The target was a hemerythrin-like domain-containing protein.

Target sequence: MTTIFEALRESHEIQRDLAEKLLQTSGDSPERRELFKQLKNELFAHETAEDRYFYIPLMMTDPGLNITRHALAEHHEMDEMIEELTETEFSSPSWIAIAKRLSDKVHHHLKEEEHAFFQQAGKILGDEQKQALADQYKTEYQRYKEMKKDMLVKS

Starting binder: MSDEEIMRMLIEEFERELRELMASGKASYKSVIDIYIKYAAQLAVFDSTEAYDKLFAIFKRFLKEARR

Here is the predicted structure of the unmutated complex.
């Protein structure tokens, strides 16, 4: 049986892989454009489903409220860096510098979730709740993955 | 009051409170997030994807307008 933590980790591995590959690109290339598109879509789908089916349940409790505030702020910081990348020429030295900052923020955020927030959430969420949230998260994650970025969010 | 009417009222109140915050000139990420948390917690009991998507879209729009 898959828990919400295992479901979230599946996307975390995809995000790490995409972020690492993105930093290995040079200049304005088809590879850079495709990897950036994939990372944007992954972050959007993951964050939106996670906010609804992980952080909203957590914010119903005092211990979970502080975790939720922190995570929502970090999601917005990553959204801002995505917007900066969208508005920057792909060949610019600024582009790869911004991408490096985004990658660092993604890795920091994922590490916090996996090493601190999941453990705290495990004490808050019930065992059956963890399984139900995994199913709900996966359904919403897939719905957002299938949506076009410009239909939901435009920077 | 029906569930649909309550959800609509919550979303309208959420947007109104955010507009007032923005008009004050003191909007920050923290203050927008705190208002979102208040309304998201109330809305969550209805388990409505449509209502959540509306609330979330308003939230993200106002976050872009706020200051760090």
């Amino acid at each position: 049986m898959t828990t919400i933590f295992e479901a979230l980790r599946e996307s975390h591995e995809i995000q790490r892989d995409l972020a690492e590959k993105l930093l290995q690109t040079s200049g304005d290339s088809p590879e850079r454009r495709e990897l950036f598109k994939q990372l944007k879509n992954e972050l959007f789908a993951h964050e939106t489903a996670e906010d609804r089916y992980f952080y909203i349940p957590l914010m119903m409790t005092d211990p979970g409220l502080n975790i939720t505030r922190h995570a929502l702020a970090e999601h917005h910081e990553m959204d801002e860096m995505i917007e900066e990348l969208t508005e920057t020429e792909f060949s610019s030295p600024s582009w790869i510098a911004i991408a490096k900052r985004l990658s660092d923020k993604v890795h920091h955020h994922l590490k916090e979730e996996e090493h601190a927030f999941f453990q705290q959430a495990g004490k808050i969420l019930g065992d059956e709740q963890k399984q139900a949230l995994a199913d709900q998260y996966k359904t919403e994650y897939q719905r957002y993955k299938e949506m076009k970025k410009d239909m939901l969010v435009k920077s | 009051m029906s569930d649909e009417e309550i959800m609509r009222m919550l979303i309208e109140e959420f947007e109104r409170e955010l507009r007032e915050l923005m008009a004050s000139g003191k909007a920050s990420y923290k203050s927008v997030i705190d208002i979102y948390i208040k309304y998201a917690a109330q809305l969550a009991v209805f388990d409505s994807t449509e209502a959540y998507d509306k609330l979330f879209a308003i939230f993200k729009r106002f976050l872009k307008e706020a200051r760090r």

Every structure and binding effect described here was computed, not measured.

## Ala41Lys + Tyr52Phe

The binder's Ala41, on helix 2, grazed the target's Met59 and Met60, while Tyr52, on helix 3, rested against target Arg52 and Ile56. This mutant was a far poorer predicted binder and was dropped.

Lys41 pressed against both methionines and hydrogen-bonded to the Met59 backbone, and Phe52 kept the tyrosine's packing. The contacts left the loss unexplained.

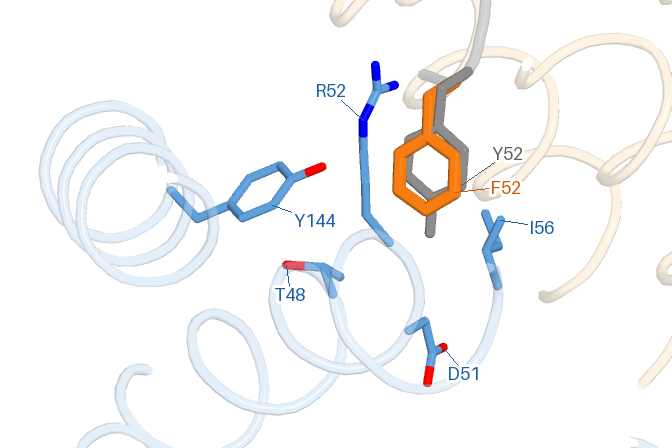
Tyr52Phe (old side chain gray, new orange), with target residues including Arg52 and Ile56 in blue. Each close-up shows one of several predicted models, with close polar atoms joined by dashes; a bond that most other predictions lack is treated as absent in the text.

## Tyr29Phe

Tyr29, on helix 2, lay against target His76 and Glu80 and hydrogen-bonded to both. Removing its hydroxyl brought a large predicted loss.

The mutant could not be placed reliably on the target, suggesting that the hydroxyl helped anchor the binder at this polar patch.

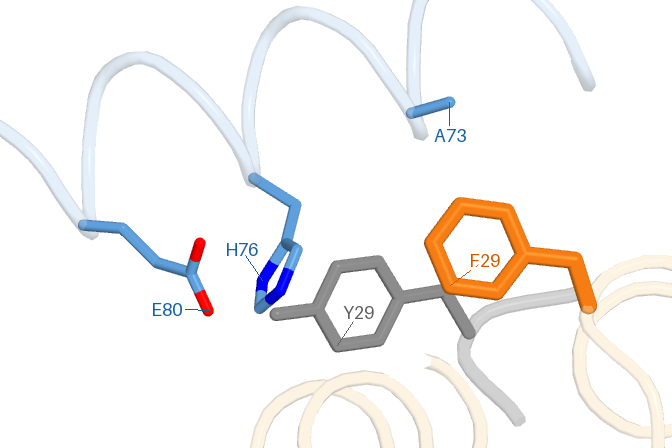
Tyr29Phe beside target Ala73, His76 and Glu80.

## Thr49Ser

The binder's loop residue Thr49 hydrogen-bonded to target Arg52. With serine, the modelled interaction was about unchanged, and the incumbent stayed.

Ser49 kept the bond, so threonine's methyl group seemed dispensable, although binder Phe56 lost its packing against target Asp51.

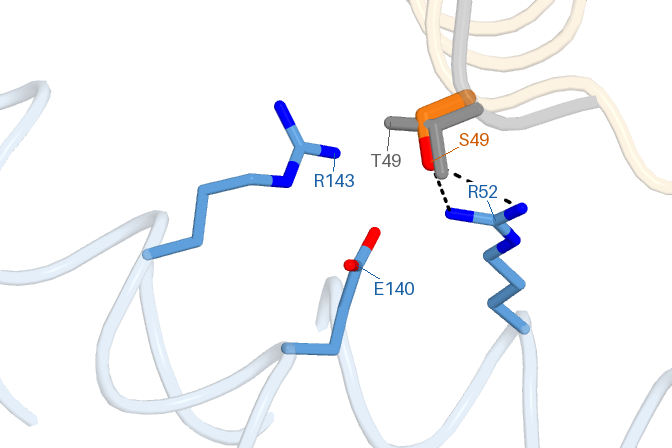
Thr49Ser with target Arg52, Glu140 and Arg143.

## Ser48Phe + Lys60His

Ser48, in the loop, brushed target Arg52, and Lys60, on helix 3, formed a salt bridge with target Asp79. The mutant was far inferior by the score.

No dependable pose emerged. Histidine, shorter and mostly neutral, may have failed to replace the bridge, or phenylalanine may have crowded the loop.

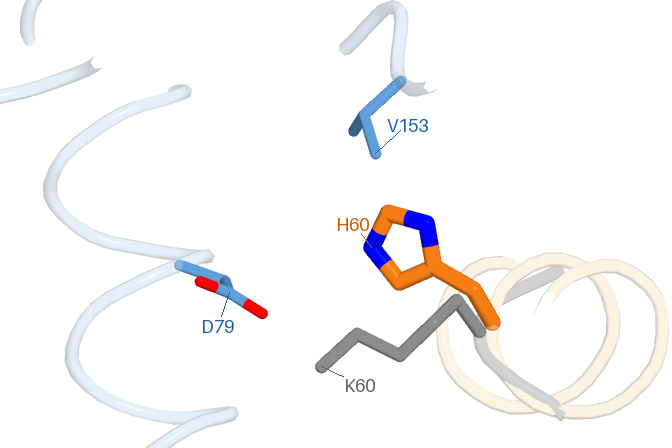
Lys60His, overlaid on the earlier design's pose, near target Asp79 and Val153.

## Ile33Leu + Ala44Arg

On helix 2, Ile33 nestled against target Arg69, Leu72 and Ala73, while Ala44 just reached target Ile56 and Met60. The modelled interaction became much weaker.

The binder's placement was uncertain. Leucine's different branching could have spoiled the fit, as could a long, charged arginine beside a hydrophobic patch.

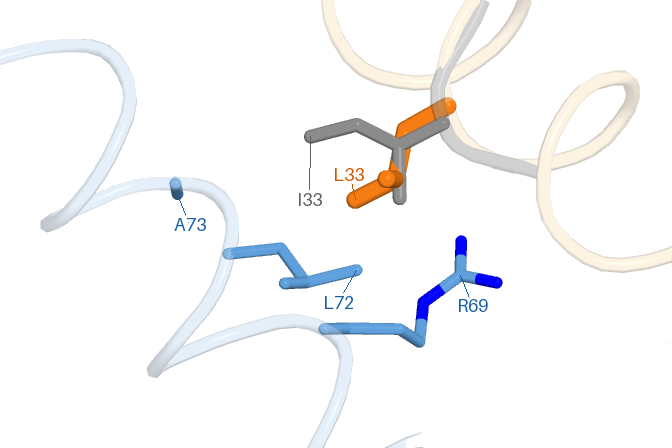
Ile33Leu with target Arg69, Leu72 and Ala73.

## Phe56Leu + Lys64Glu

On helix 3, Phe56 leaned on target Thr48 and Asp51, and Lys64 lightly touched target His76 and Glu83. A large predicted loss followed.

Leu56 retained only Thr48, Glu64 skimmed His76, and binder Arg67 settled against target Glu80. Losing the ring or adding negative charge near an acidic surface could each have hurt.

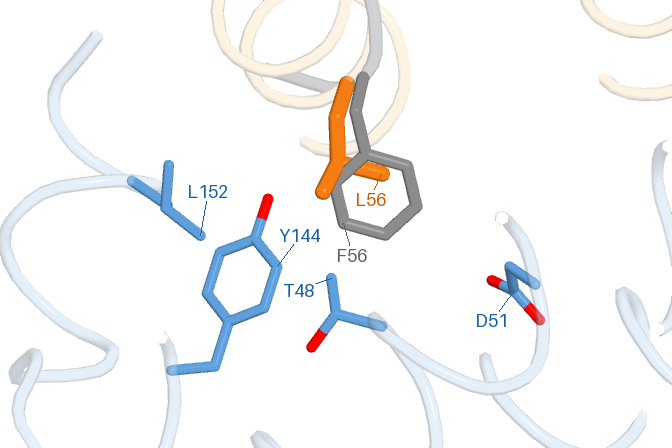
Phe56Leu near target Thr48 and Asp51.

## Phe56Tyr

Here the binder's Phe56, lying against target Thr48 and Asp51, gained a hydroxyl. The mutant was a better predicted binder and became the incumbent.

Tyr56 kept both contacts. Its hydroxyl probably suited these polar neighbours while the ring preserved the packing.

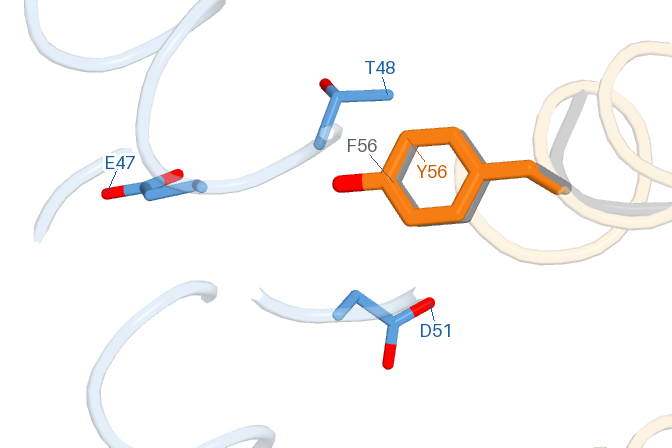
Phe56Tyr beside target Glu47, Thr48 and Asp51.

## Tyr52Gln

In the new incumbent, Tyr52 covered target Arg52 and Ile56 and hydrogen-bonded to Asp51 and the Thr48 backbone. Glutamine made the modelled interaction far weaker.

Gln52 touched only Arg52. Binder Ala40 also lost target Ile56, and binder Asp47 and Thr49 lost their bonds to target Arg52, so the ring likely supported the surrounding interface.

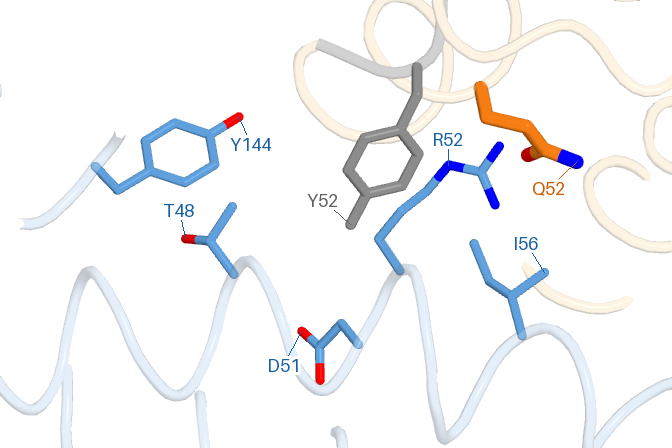
Tyr52Gln among target Thr48, Asp51, Arg52 and Ile56.

## Ile37Trp + Thr49Tyr

Ile37, on helix 2, sat against target Met59, Leu65 and Thr68, and Thr49 hydrogen-bonded to target Arg52. By the score, this pair was far inferior.

Trp37 kept only Met59, and Tyr49 traded the hydrogen bond for packing against target Arg52, Glu140 and Arg143. Binder Tyr29 lost its bond to target Glu80, hinting that the added bulk shifted the binder.

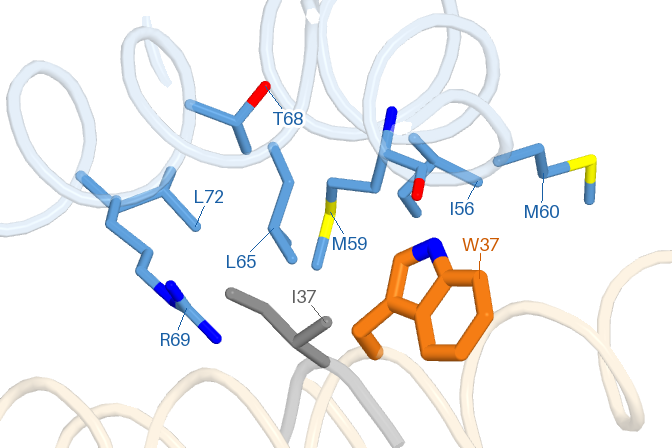
Ile37Trp near target Met59, Leu65 and Thr68.

## Glu13Gln + Ile58Leu

Neither Glu13, on helix 1, nor Ile58, on helix 3, touched the target consistently. The swaps gave a predicted gain, and both were carried forward.

The new residues made no lasting target contact either. An effect on the binder's own fold or charge was possible, but neither swap could be credited alone.

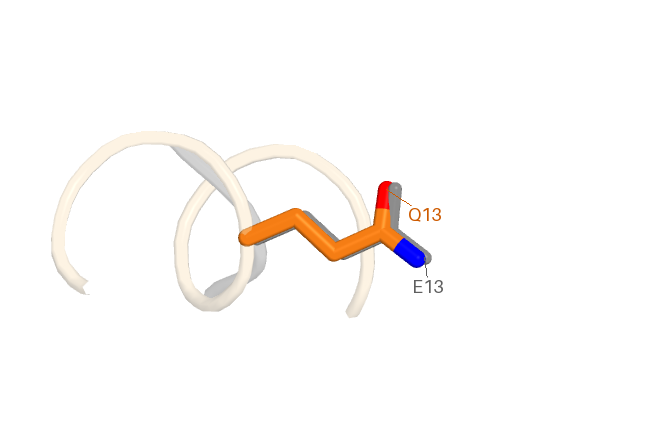
Glu13Gln, with no target residue close enough to draw.

## Asp3Pro

Asp3, at the start of helix 1, had no regular partner on the target. The mutant was about level by the score and was not kept.

Pro3 found no partner either. A helix's first turn often tolerates proline, which may explain the indifference.

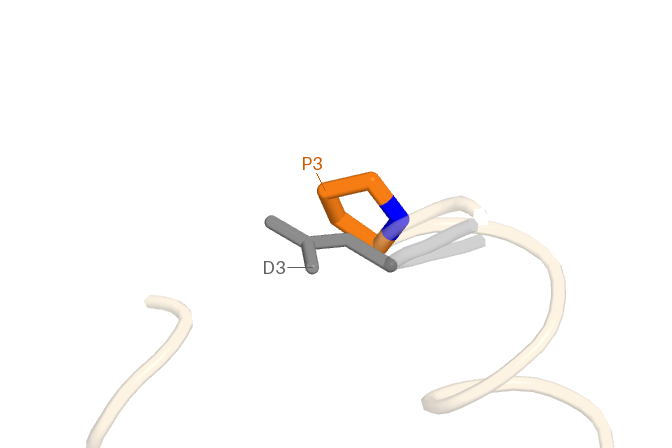
Asp3Pro, with no target residue within drawing range.

## Ala57Trp

Ala57, on helix 3, made glancing contact with target Leu152. Predicted binding hardly moved, so alanine stayed.

Trp57 lay against target Phe44 and Leu152, but covering that extra surface apparently offered little net benefit.

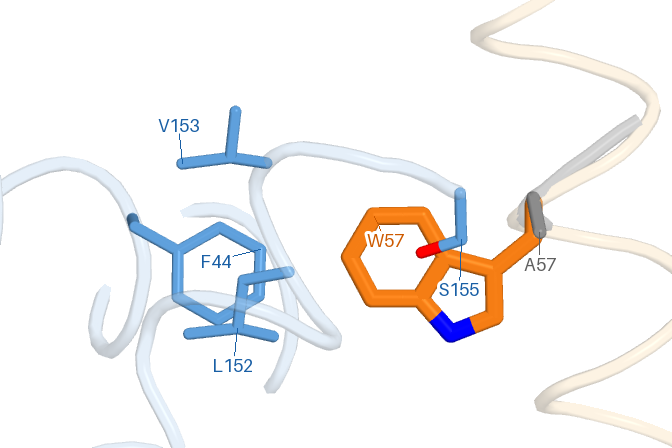
Ala57Trp beside target Phe44 and Leu152.

## Thr49Asp + Tyr56Arg

Binder Thr49 hydrogen-bonded to target Arg52, and binder Tyr56 rested on target Thr48 and Asp51. The result was a comparable predicted binder, leaving the incumbent in place.

Asp49 formed salt bridges with target Arg52 and Arg143 but approached the like-charged Glu140. Arg56 bridged to target Asp51 and hydrogen-bonded to Thr48, while binder Tyr36 and Tyr52 lost their bonds to Asp51. These changes may have cancelled out.

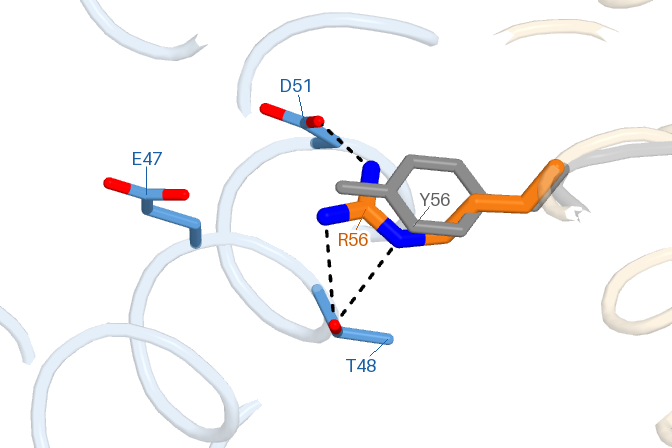
Tyr56Arg with target Glu47, Thr48 and Asp51.

## Ala41Pro + Phe59Tyr

Binder Ala41 now sat against target Met60, and Phe59, on helix 3, grazed target Leu72. The modelled interaction grew stronger, making this mutant the incumbent.

Pro41 engaged both target Met59 and Met60, while Tyr59 only brushed Asp51 and Leu72. Binder Tyr36 moved from target Asp51 to Met59, Ile37 reached target Leu72, and Tyr29 hydrogen-bonded to target Glu77, though Asp47 lost its bridge to target Arg52. Better hydrophobic packing along helix 2 was a plausible cause, but neither swap was tested alone.

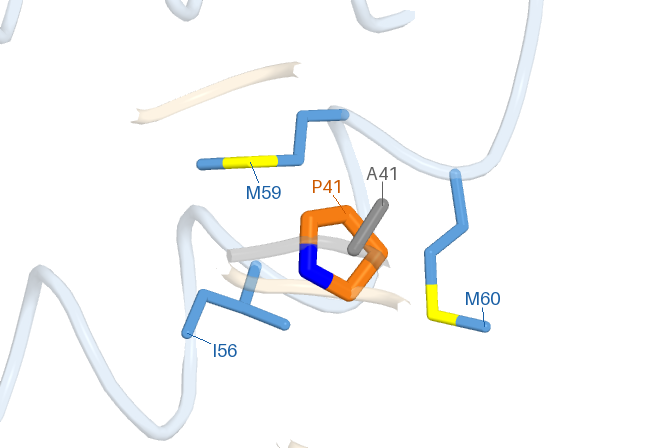
Ala41Pro beside target Ile56, Met59 and Met60.

## Ala40Leu + Arg68His

Ala40, on helix 2, fitted against target Ile56, and the binder's terminal Arg68 formed a salt bridge with target Glu80. The predicted loss was large.

Leu40 reached target Ile56 and Met59, His68 made no stable contact, and binder Tyr56 lost its hold on target Asp51. The missing bridge, crowding by leucine, or both may have been responsible.

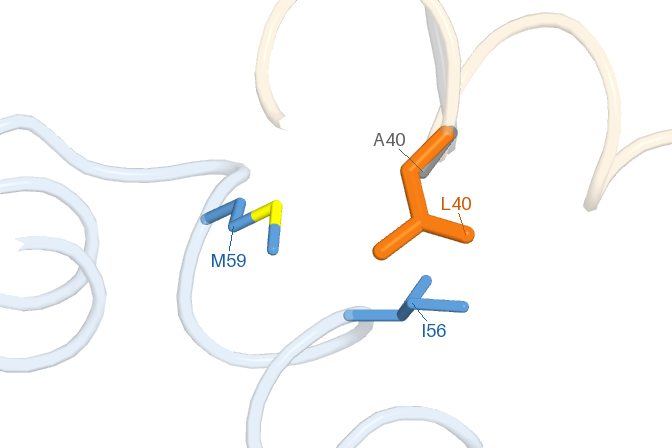
Ala40Leu with target Ile56 and Met59.

## Tyr29Val + Ile37Tyr

Binder Tyr29 spanned target Ala73, His76 and Glu77, hydrogen-bonding to the last, while Ile37 touched target Met59, Leu65, Arg69 and Leu72. This mutant was a poorer predicted binder.

Val29 kept only His76. Tyr37 packed broadly and hydrogen-bonded to the backbones of target Leu65 and Arg69, which perhaps could not offset the shrunken contact at position 29.

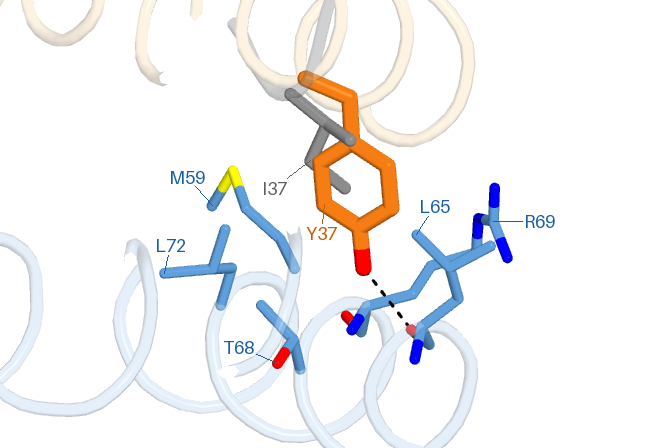
Ile37Tyr among target Met59, Leu65, Thr68 and Arg69.

## Asp47Asn + Thr49Ser

In the binder's loop, Asp47 now only skimmed target Arg52 and Tyr53, and Thr49 still hydrogen-bonded to Arg52. There was no clear predicted gain or loss, and the incumbent stood.

Asn47 brushed Arg52 and Ser49 preserved the bond, suggesting that the charge at position 47 mattered little by this stage.

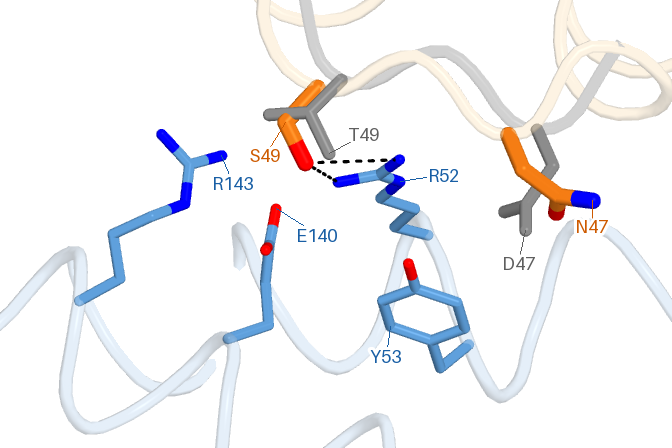
Asp47Asn + Thr49Ser near target Arg52 and Tyr53.

## The final binder

The best design carried Glu13Gln + Ala41Pro + Phe56Tyr + Ile58Leu + Phe59Tyr. It was a far better predicted binder than the start, with a confidently modelled interface.

Final sequence: MSDEEIMRMLIEQFERELRELMASGKASYKSVIDIYIKYAPQLAVFDSTEAYDKLYALYKRFLKEARR

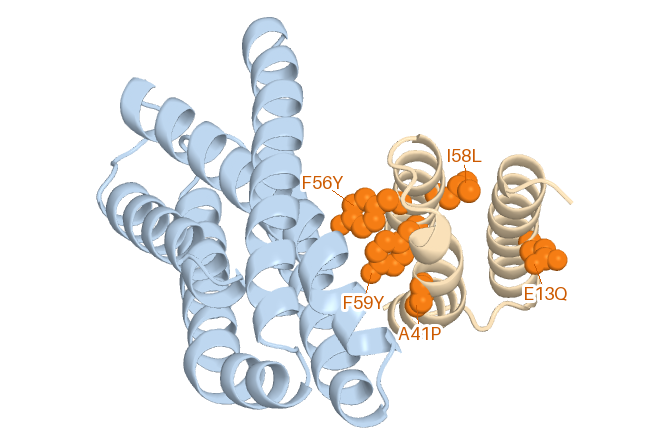
The final complex, with the target pale blue, the binder pale orange and side chains that differ from the start as orange spheres.

## What this target wants

The predictions favored compact hydrophobic packing from helix 2. The binder's Ile33, Tyr36, Ile37, Ala40 and Pro41 covered the target's Ile56, Met59, Met60, Leu65 and Leu72.

Where the surface turned polar, they favored tyrosines: binder Tyr29 at target His76 and Glu77, Tyr52 at target Arg52 and Ile56, and Tyr56 at target Thr48 and Asp51. Single swaps supported each of these choices. At binder position 49, threonine or serine sufficed to hydrogen-bond with target Arg52.

Complementary charges completed the modelled interface. Binder Asp34 and Asp53 paired with target Arg69 and Arg143, while binder Lys60, Lys64 and Arg68 met target Asp79, Glu83 and Glu80, respectively.

The predictions argued against removing the hydroxyl of Tyr29 or the ring of Tyr52. Less certainly, because the swaps came in pairs, they also disfavored stripping away those positive charges or putting bulkier side chains at binder positions 37, 40 and 44.